Mutating an antibody against a helix-turn-helix protein

A lysine juts from a helix, its long greasy stem ending in a positive charge, with leucines for neighbours. It belongs to our target, a helix-turn-helix domain-containing protein from Oscillospiraceae, and our binder is an antibody Fv. Every structure and binding outcome here is a computational prediction, not a measurement.

Target: MKFYEINGKRNLCGDRIREARQKRRLSQSDLCKLLQLRGIMVERDVISRMESGSRIVTDFEAVAIAEVLEVPVLWLLGKE

Starting design: VH: EVQLLESGGGLVQPGGSLRLSCAASGFTFSISTMNWVRQAPGKGLEWVSSISSGGSKTYYADSVKGRFTISRDNSKNTLYLQMNSLRAEDTAVYYCAGYDIKYDSDVWGQGTTVTVSS VL: DIQMTQSPSSLSASVGDRVTITCRSSQRILNGLNWYQQKPGKAPKLLIFVASKLHSGVPSRFRGSGSETDFTLTISGLQPEDSATYYCQQAFTLPKTFGGGTKVEIK

The predicted pose of the binder on its target:
Amino acid sequence: MKFYEINGKRNLCGDRIREARQKRRLSQSDLCKLLQLRGIMVERDVISRMESGSRIVTDFEAVAIAEVLEVPVLWLLGKE
Amino acid sequence: EVQLLESGGGLVQPGGSLRLSCAASGFTFSISTMNWVRQAPGKGLEWVSSISSGGSKTYYADSVKGRFTISRDNSKNTLYLQMNSLRAEDTAVYYCAGYDIKYDSDVWGQGTTVTVSS
Amino acid sequence: DIQMTQSPSSLSASVGDRVTITCRSSQRILNGLNWYQQKPGKAPKLLIFVASKLHSGVPSRFRGSGSETDFTLTISGLQPEDSATYYCQQAFTLPKTFGGGTKVEIK
């Protein structure tokens, strides 16, 4: 079964997740832990797949990621 | 080694003001979201306020909006809570708390007591 | 705002017992629930996050379960040092509301 893709990606935000995370000098494991503490059940390999664009990022995940990484949610989605 | 220490509590009259401080030592303060949580005597925990690591986003419980202001000074590793227009129901032990991702630590201070009484 | 309803408000149990504390949210919060332990005169201590993951250094006799709206903290083999008040907290959205607490006493 094939999920919705745009330009070979399953999400809009993977590159910006990586960019924002790296700017804050957080590892993927760090981001994973901060998301878990914020109530999002994910593992580190999920973060890696989100960043590469190989995994869908849900809207509630995107909101939590933007909050944790302290970026606007519209920026995360490529709309700013 | 990693420590948060609150200060500035005391006895104050209704309508008065008080400023709480929370000094961090050994704590990776500048990358951590910080929180104030209070506990009235014999009662449960109540979240009061949060502030983002850079200080640009602040959040308040409805019970304190417009009266309390959270702030931080990352150069001094210090969190603040300015409390204005104090009421009897604000009487509580006030804790500062944050998660230090570098040390994988949930860190709370020991609290400072605010008593609002005529 | 999301209300968190904890039950029971208190319980009394013997060393070695299994105790169960429940927490119900007024809205769905997926797995966004934390559990804290607070001993008298002390600051709270994080036990469990995302409903089921143990924080570092927490004994394995503590177990969290549940999702969406109904959550449970279980202590299997209650120890004297587990005498404390336990709080759930939803961490899914602001405001981060706490439950009313459950006081656990050793008889």

Numbering runs sequentially along each chain, not by an antibody scheme. Each mutant is made from, and compared with, the best design so far, the incumbent.

1. Problem: Heavy-chain Tyr99 hydrogen-bonds to target Lys33 and rests against it and Leu37; light-chain Asn31 touches target Met41. Would mutating Tyr99 to Asn and Asn31 to Ser improve on the incumbent? Solution: No, a large predicted setback, with no reliable pose. Both side chains shrink, and losing the ring may leave Leu37 uncovered.

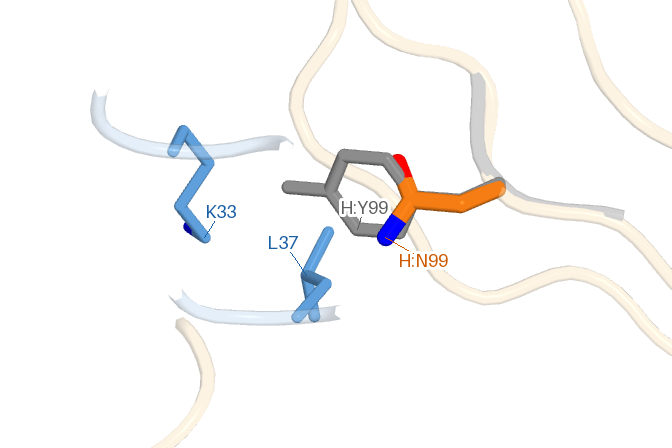
Heavy-chain Tyr99 to Asn on the incumbent's pose, near target Lys33 and Leu37, with old side chains gray, new ones orange and target residues blue throughout. Here and below, any dashes link polar atoms that lie close in one sampled model; some don't hold up in repeat predictions, and the text doesn't count them.

2. Problem: Light-chain Ala91 hydrogen-bonds through its backbone to target Arg38, which light-chain Thr93 grazes. With Ala91 to Lys and Thr93 to His, would binding strengthen? Solution: No, it is predicted to weaken greatly. The docking becomes uncertain; a long, positive lysine may crowd or repel the arginine.

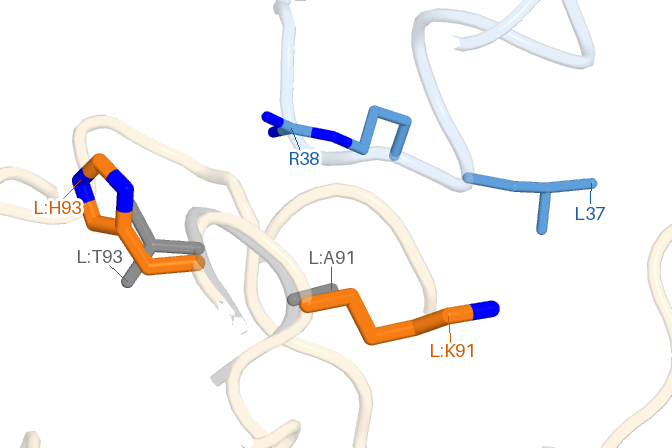
Light-chain Ala91 to Lys and Thr93 to His on the incumbent's pose, near target Leu37 and Arg38.

3. Problem: Heavy-chain Ser53 hydrogen-bonds to target Arg24 and Glu70, and light-chain Ala91 to target Arg38. Suppose we introduce Ser53 to Leu and Ala91 to Ile: what happens? Solution: Predicted binding falls sharply, and no dependable pose emerges. Leucine lacks serine's hydroxyl, and both replacements may be too bulky.

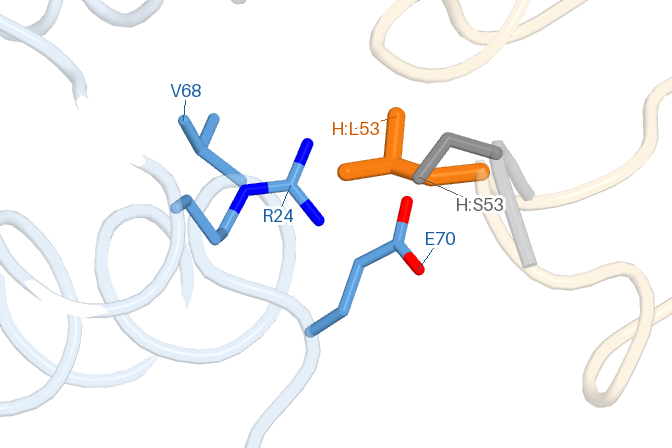
Heavy-chain Ser53 to Leu on the incumbent's pose, near target Arg24, Val68 and Glu70.

4. Problem: Heavy-chain Ile101 nestles against target Asp30, Lys33 and Leu34; light-chain Gly32 brushes target Gly39. Should Ile101 to Gln with Gly32 to Lys enhance or reduce affinity? Solution: It is expected to reduce it greatly, leaving the pose unresolved. Glutamine may be too polar for this patch, or lysine too large for glycine's place.

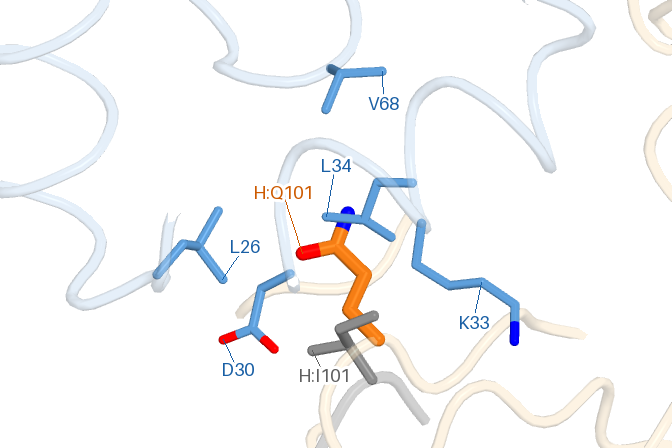
Heavy-chain Ile101 to Gln on the incumbent's pose, near target Asp30, Lys33 and Leu34.

5. Problem: Heavy-chain Ser53 bonds to target Arg24 and Glu70, and light-chain Ala91 to target Arg38. Would Ser53 to Gly with Ala91 to Gly improve our design? Solution: No, a predicted setback. Gly53 keeps only the backbone bond to Glu70, Gly91 scarcely reaches the target, and heavy-chain Tyr99 loses its bond to target Lys33. New bonds from heavy-chain Ser52 and Ser56 to Glu70 apparently cannot compensate.

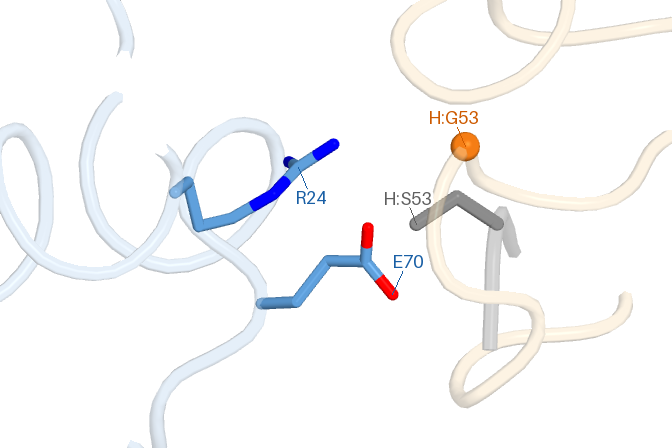
Heavy-chain Ser53 to Gly, near target Arg24 and Glu70.

6. Problem: Heavy-chain Ser53 bridges target Arg24 and Glu70, while light-chain Asn34 skims target Leu37. If the binder carried Ser53 to Asp and Asn34 to Pro, would it bind more strongly? Solution: No, modelled binding weakens. Asp53 forms a salt bridge with Arg24 but sits near the like-charged Glu70. Pro34 makes no lasting contact and may distort its loop's base: light-chain backbone bonds to target Arg38 vanish, as does heavy-chain Tyr99's bond to target Lys33.

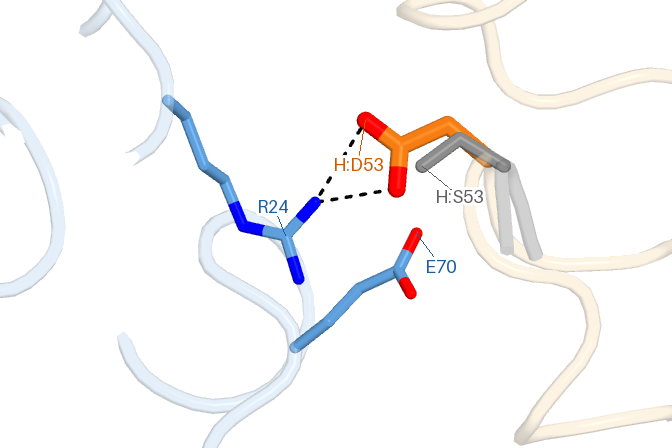
Heavy-chain Ser53 to Asp, near target Arg24 and Glu70.

7. Problem: Heavy-chain Ile101 lies against target Asp30, Lys33 and Leu34; light-chain Phe92's backbone bonds to target Arg38. What follows from Ile101 to Val and Phe92 to Tyr? Solution: Predicted binding stays about level, so the incumbent remains. Those contacts all survive, presumably because valine is still branched and hydrophobic, and a backbone bond needs no particular ring.

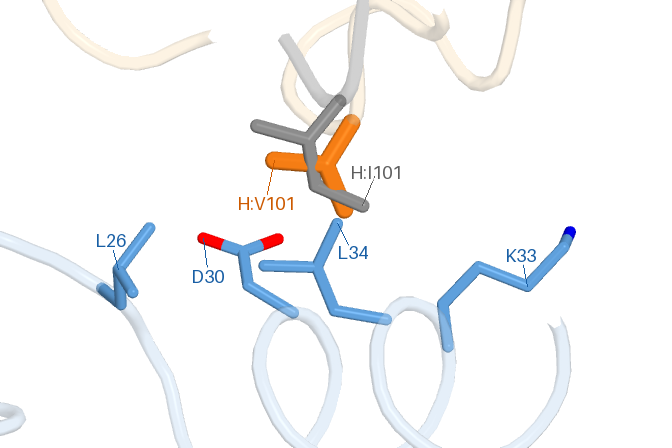
Heavy-chain Ile101 to Val, near target Asp30, Lys33 and Leu34.

8. Problem: Heavy-chain Ile31 grazes target Arg24, and light-chain Gly32 target Gly39. Is Ile31 to Lys with Gly32 to Ala likely to enhance or reduce affinity? Solution: It is expected to reduce it, with no trustworthy pose. Lysine may repel Arg24, or position 32 may need glycine's compactness.

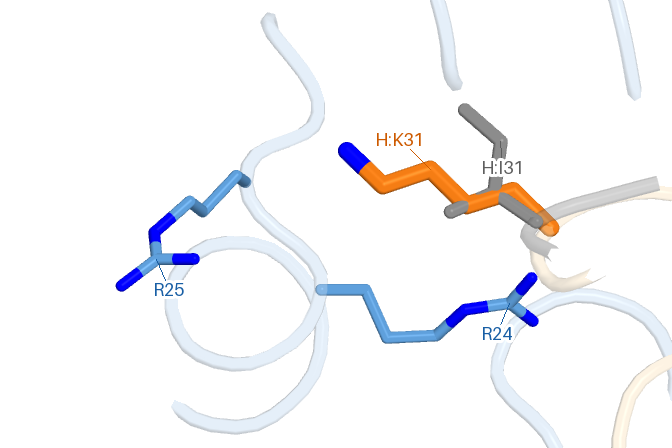
Heavy-chain Ile31 to Lys, near target Arg24 and Arg25.

9. Problem: Heavy-chain Ser52 sits against target Glu70, and light-chain Asn31 against target Met41. Would Ser52 to Pro with Asn31 to Phe beat the incumbent? Solution: Yes, a predicted improvement, and both mutations carry forward. The partners are unchanged, but an aromatic ring plausibly suits methionine better, and proline may stiffen its loop. Either could be responsible.

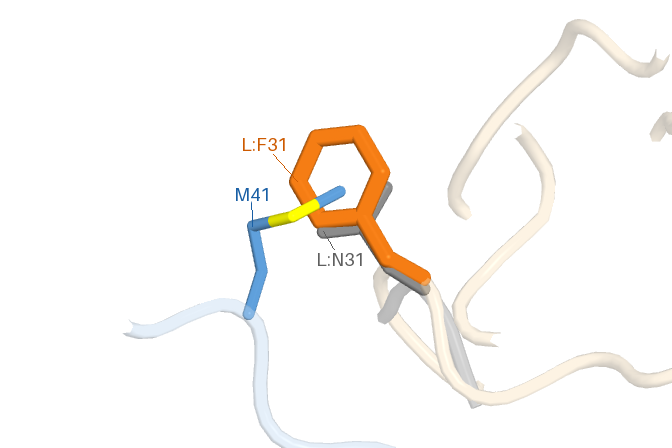
Light-chain Asn31 to Phe, near target Met41.

10. Problem: Heavy-chain Pro52 touches target Glu70; light-chain Ala91 now both bonds to and presses against target Arg38. With Pro52 to Tyr and Ala91 to Asp, would binding strengthen? Solution: No, it is predicted to weaken. Tyr52 also reaches target Glu67 and Asp91 forms a salt bridge with Arg38, but the backbone bonds from light-chain positions 91 and 92 disappear. The charge pair may not repay that loss.

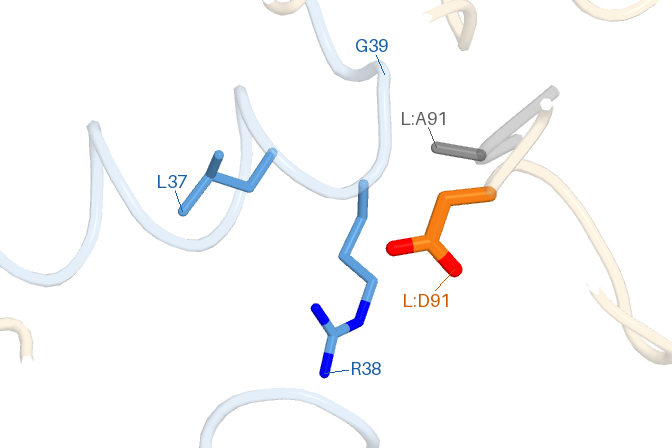
Light-chain Ala91 to Asp, near target Leu37, Arg38 and Gly39.

11. Problem: Heavy-chain Asp104 forms a salt bridge with target Lys33; light-chain Phe31 covers target Met41. Introduce Asp104 to Gln and Phe31 to Tyr, and what happens? Solution: Computed binding decreases. Tyr31 still covers Met41, but neutral Gln104 hardly meets Lys33. Heavy-chain Tyr99's bond to that lysine and light-chain Ala91's to target Arg38 also go. The missing charge is the likelier cause.

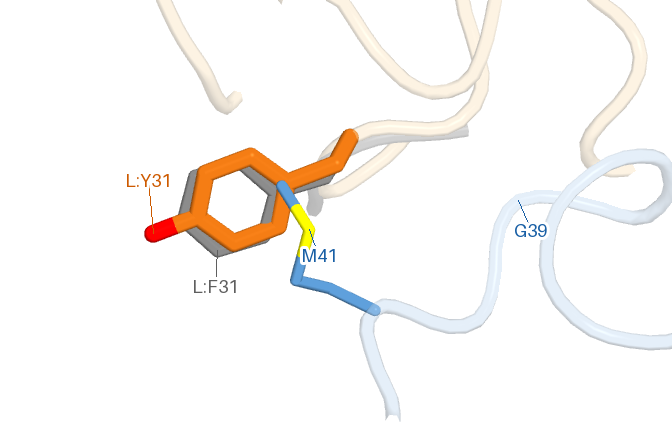
Light-chain Phe31 to Tyr, near target Gly39 and Met41.

12. Problem: Heavy-chain Thr33 brushes target Glu70; light-chain Phe49, a framework residue, lies across target Lys33, Gln36 and Leu37. Should Thr33 to Arg with Phe49 to Tyr enhance or reduce affinity? Solution: It is expected to enhance it, and this mutant becomes the incumbent. Tyr49 keeps the same partners and heavy-chain Arg33 only grazes target Glu67, so the contacts leave the gain unexplained.

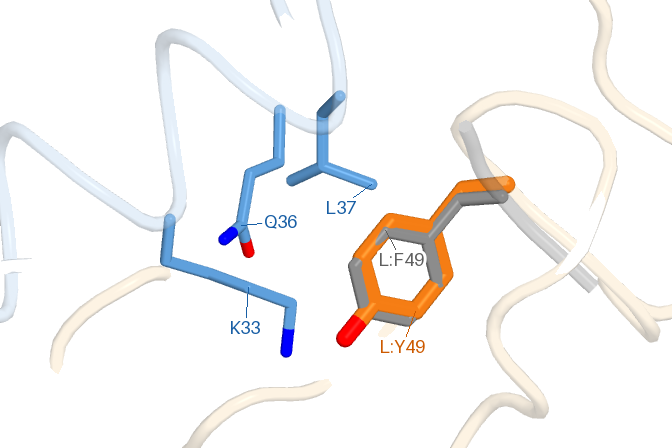
Light-chain Phe49 to Tyr, near target Lys33, Gln36 and Leu37.

13. Problem: Neither heavy-chain Ser30 nor light-chain Leu94 touches the target consistently. Would Ser30 to Asp with Leu94 to Tyr improve on the incumbent? Solution: Yes, a predicted improvement, and both are kept. Heavy-chain Asp30 forms a salt bridge with target Arg25, and Tyr94 settles against target Glu67. Either or both may help by widening the interface.

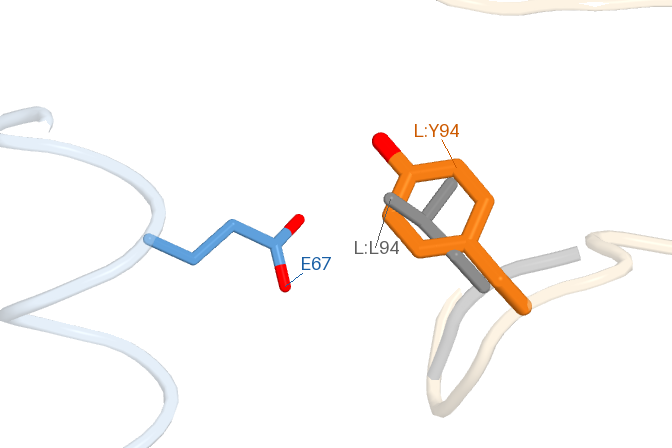
Light-chain Leu94 to Tyr, near target Glu67.

14. Problem: Heavy-chain Arg33 skims target Glu67; heavy-chain Tyr99 holds target Lys33 and Leu37. With Arg33 to Lys and Tyr99 to Asp, would binding strengthen? Solution: No, it is predicted to weaken greatly, with no settled pose. Aspartate could pair with the target's lysine, but, like asparagine earlier, probably cannot replace the ring's broad surface.

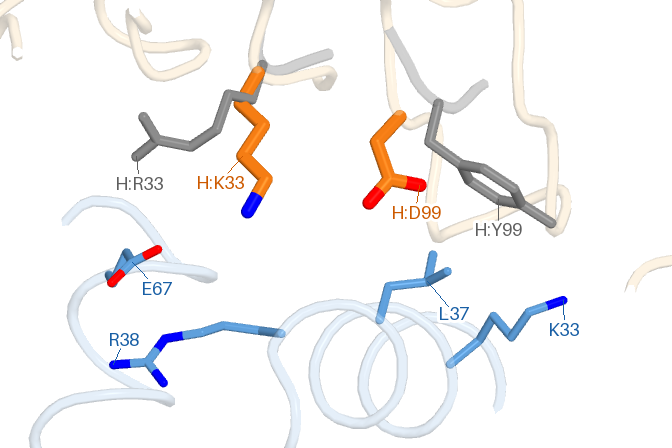
Heavy-chain Tyr99 to Asp and Arg33 to Lys on the incumbent's pose, near target Lys33, Leu37, Arg38 and Glu67.

15. Problem: Heavy-chain Asp104 pairs with target Lys33, while light-chain Tyr49 spans target Lys33, Gln36 and Leu37. What happens with Asp104 to Asn and Tyr49 to Lys? Solution: Predicted binding drops steeply, and the pose is uncertain. Removing a negative charge while replacing a ring with a positive one plausibly repels the target's lysine.

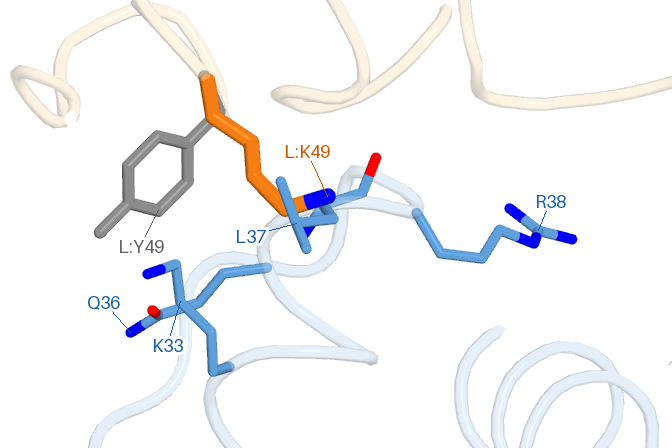
Light-chain Tyr49 to Lys on the incumbent's pose, near target Lys33, Gln36, Leu37 and Arg38.

The best design is mutant 13, predicted to bind far better than the start, with a confidently modelled interface. It carries heavy-chain Ser30 to Asp, Thr33 to Arg and Ser52 to Pro, and light-chain Asn31 to Phe, Phe49 to Tyr and Leu94 to Tyr.

Final design: VH: EVQLLESGGGLVQPGGSLRLSCAASGFTFDISRMNWVRQAPGKGLEWVSSIPSGGSKTYYADSVKGRFTISRDNSKNTLYLQMNSLRAEDTAVYYCAGYDIKYDSDVWGQGTTVTVSS VL: DIQMTQSPSSLSASVGDRVTITCRSSQRILFGLNWYQQKPGKAPKLLIYVASKLHSGVPSRFRGSGSETDFTLTISGLQPEDSATYYCQQAFTYPKTFGGGTKVEIK

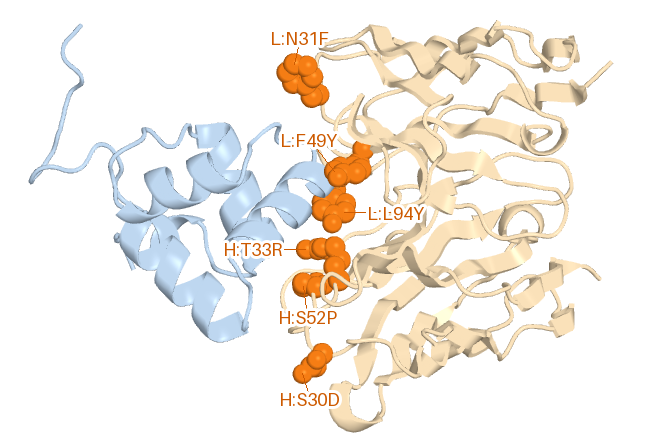
The final complex, target pale blue and binder pale orange, with side chains that differ from the start as orange spheres.

What does this target want? Mutations came in pairs, so single-position lessons are inferences. Around target Lys33, Leu34 and Leu37, the predictions favor rings at heavy-chain 99 and light-chain 49, a branched hydrophobic residue at heavy-chain 101, and a negative charge at heavy-chain 104. Target Arg24 and Glu70 suit serine at heavy-chain 53, with proline beside it at 52. Target Arg38 suits alanine at light-chain 91 and a backbone bond from 92. At the edges, the favored designs offer light-chain Phe31 to target Met41, light-chain Tyr94 to target Glu67, and heavy-chain Asp30 to target Arg25.

The predictions argue against trading the central rings for polar side chains, enlarging light-chain Gly32, placing lysines against the target's positive residues, and gaining a salt bridge at the cost of existing hydrogen bonds.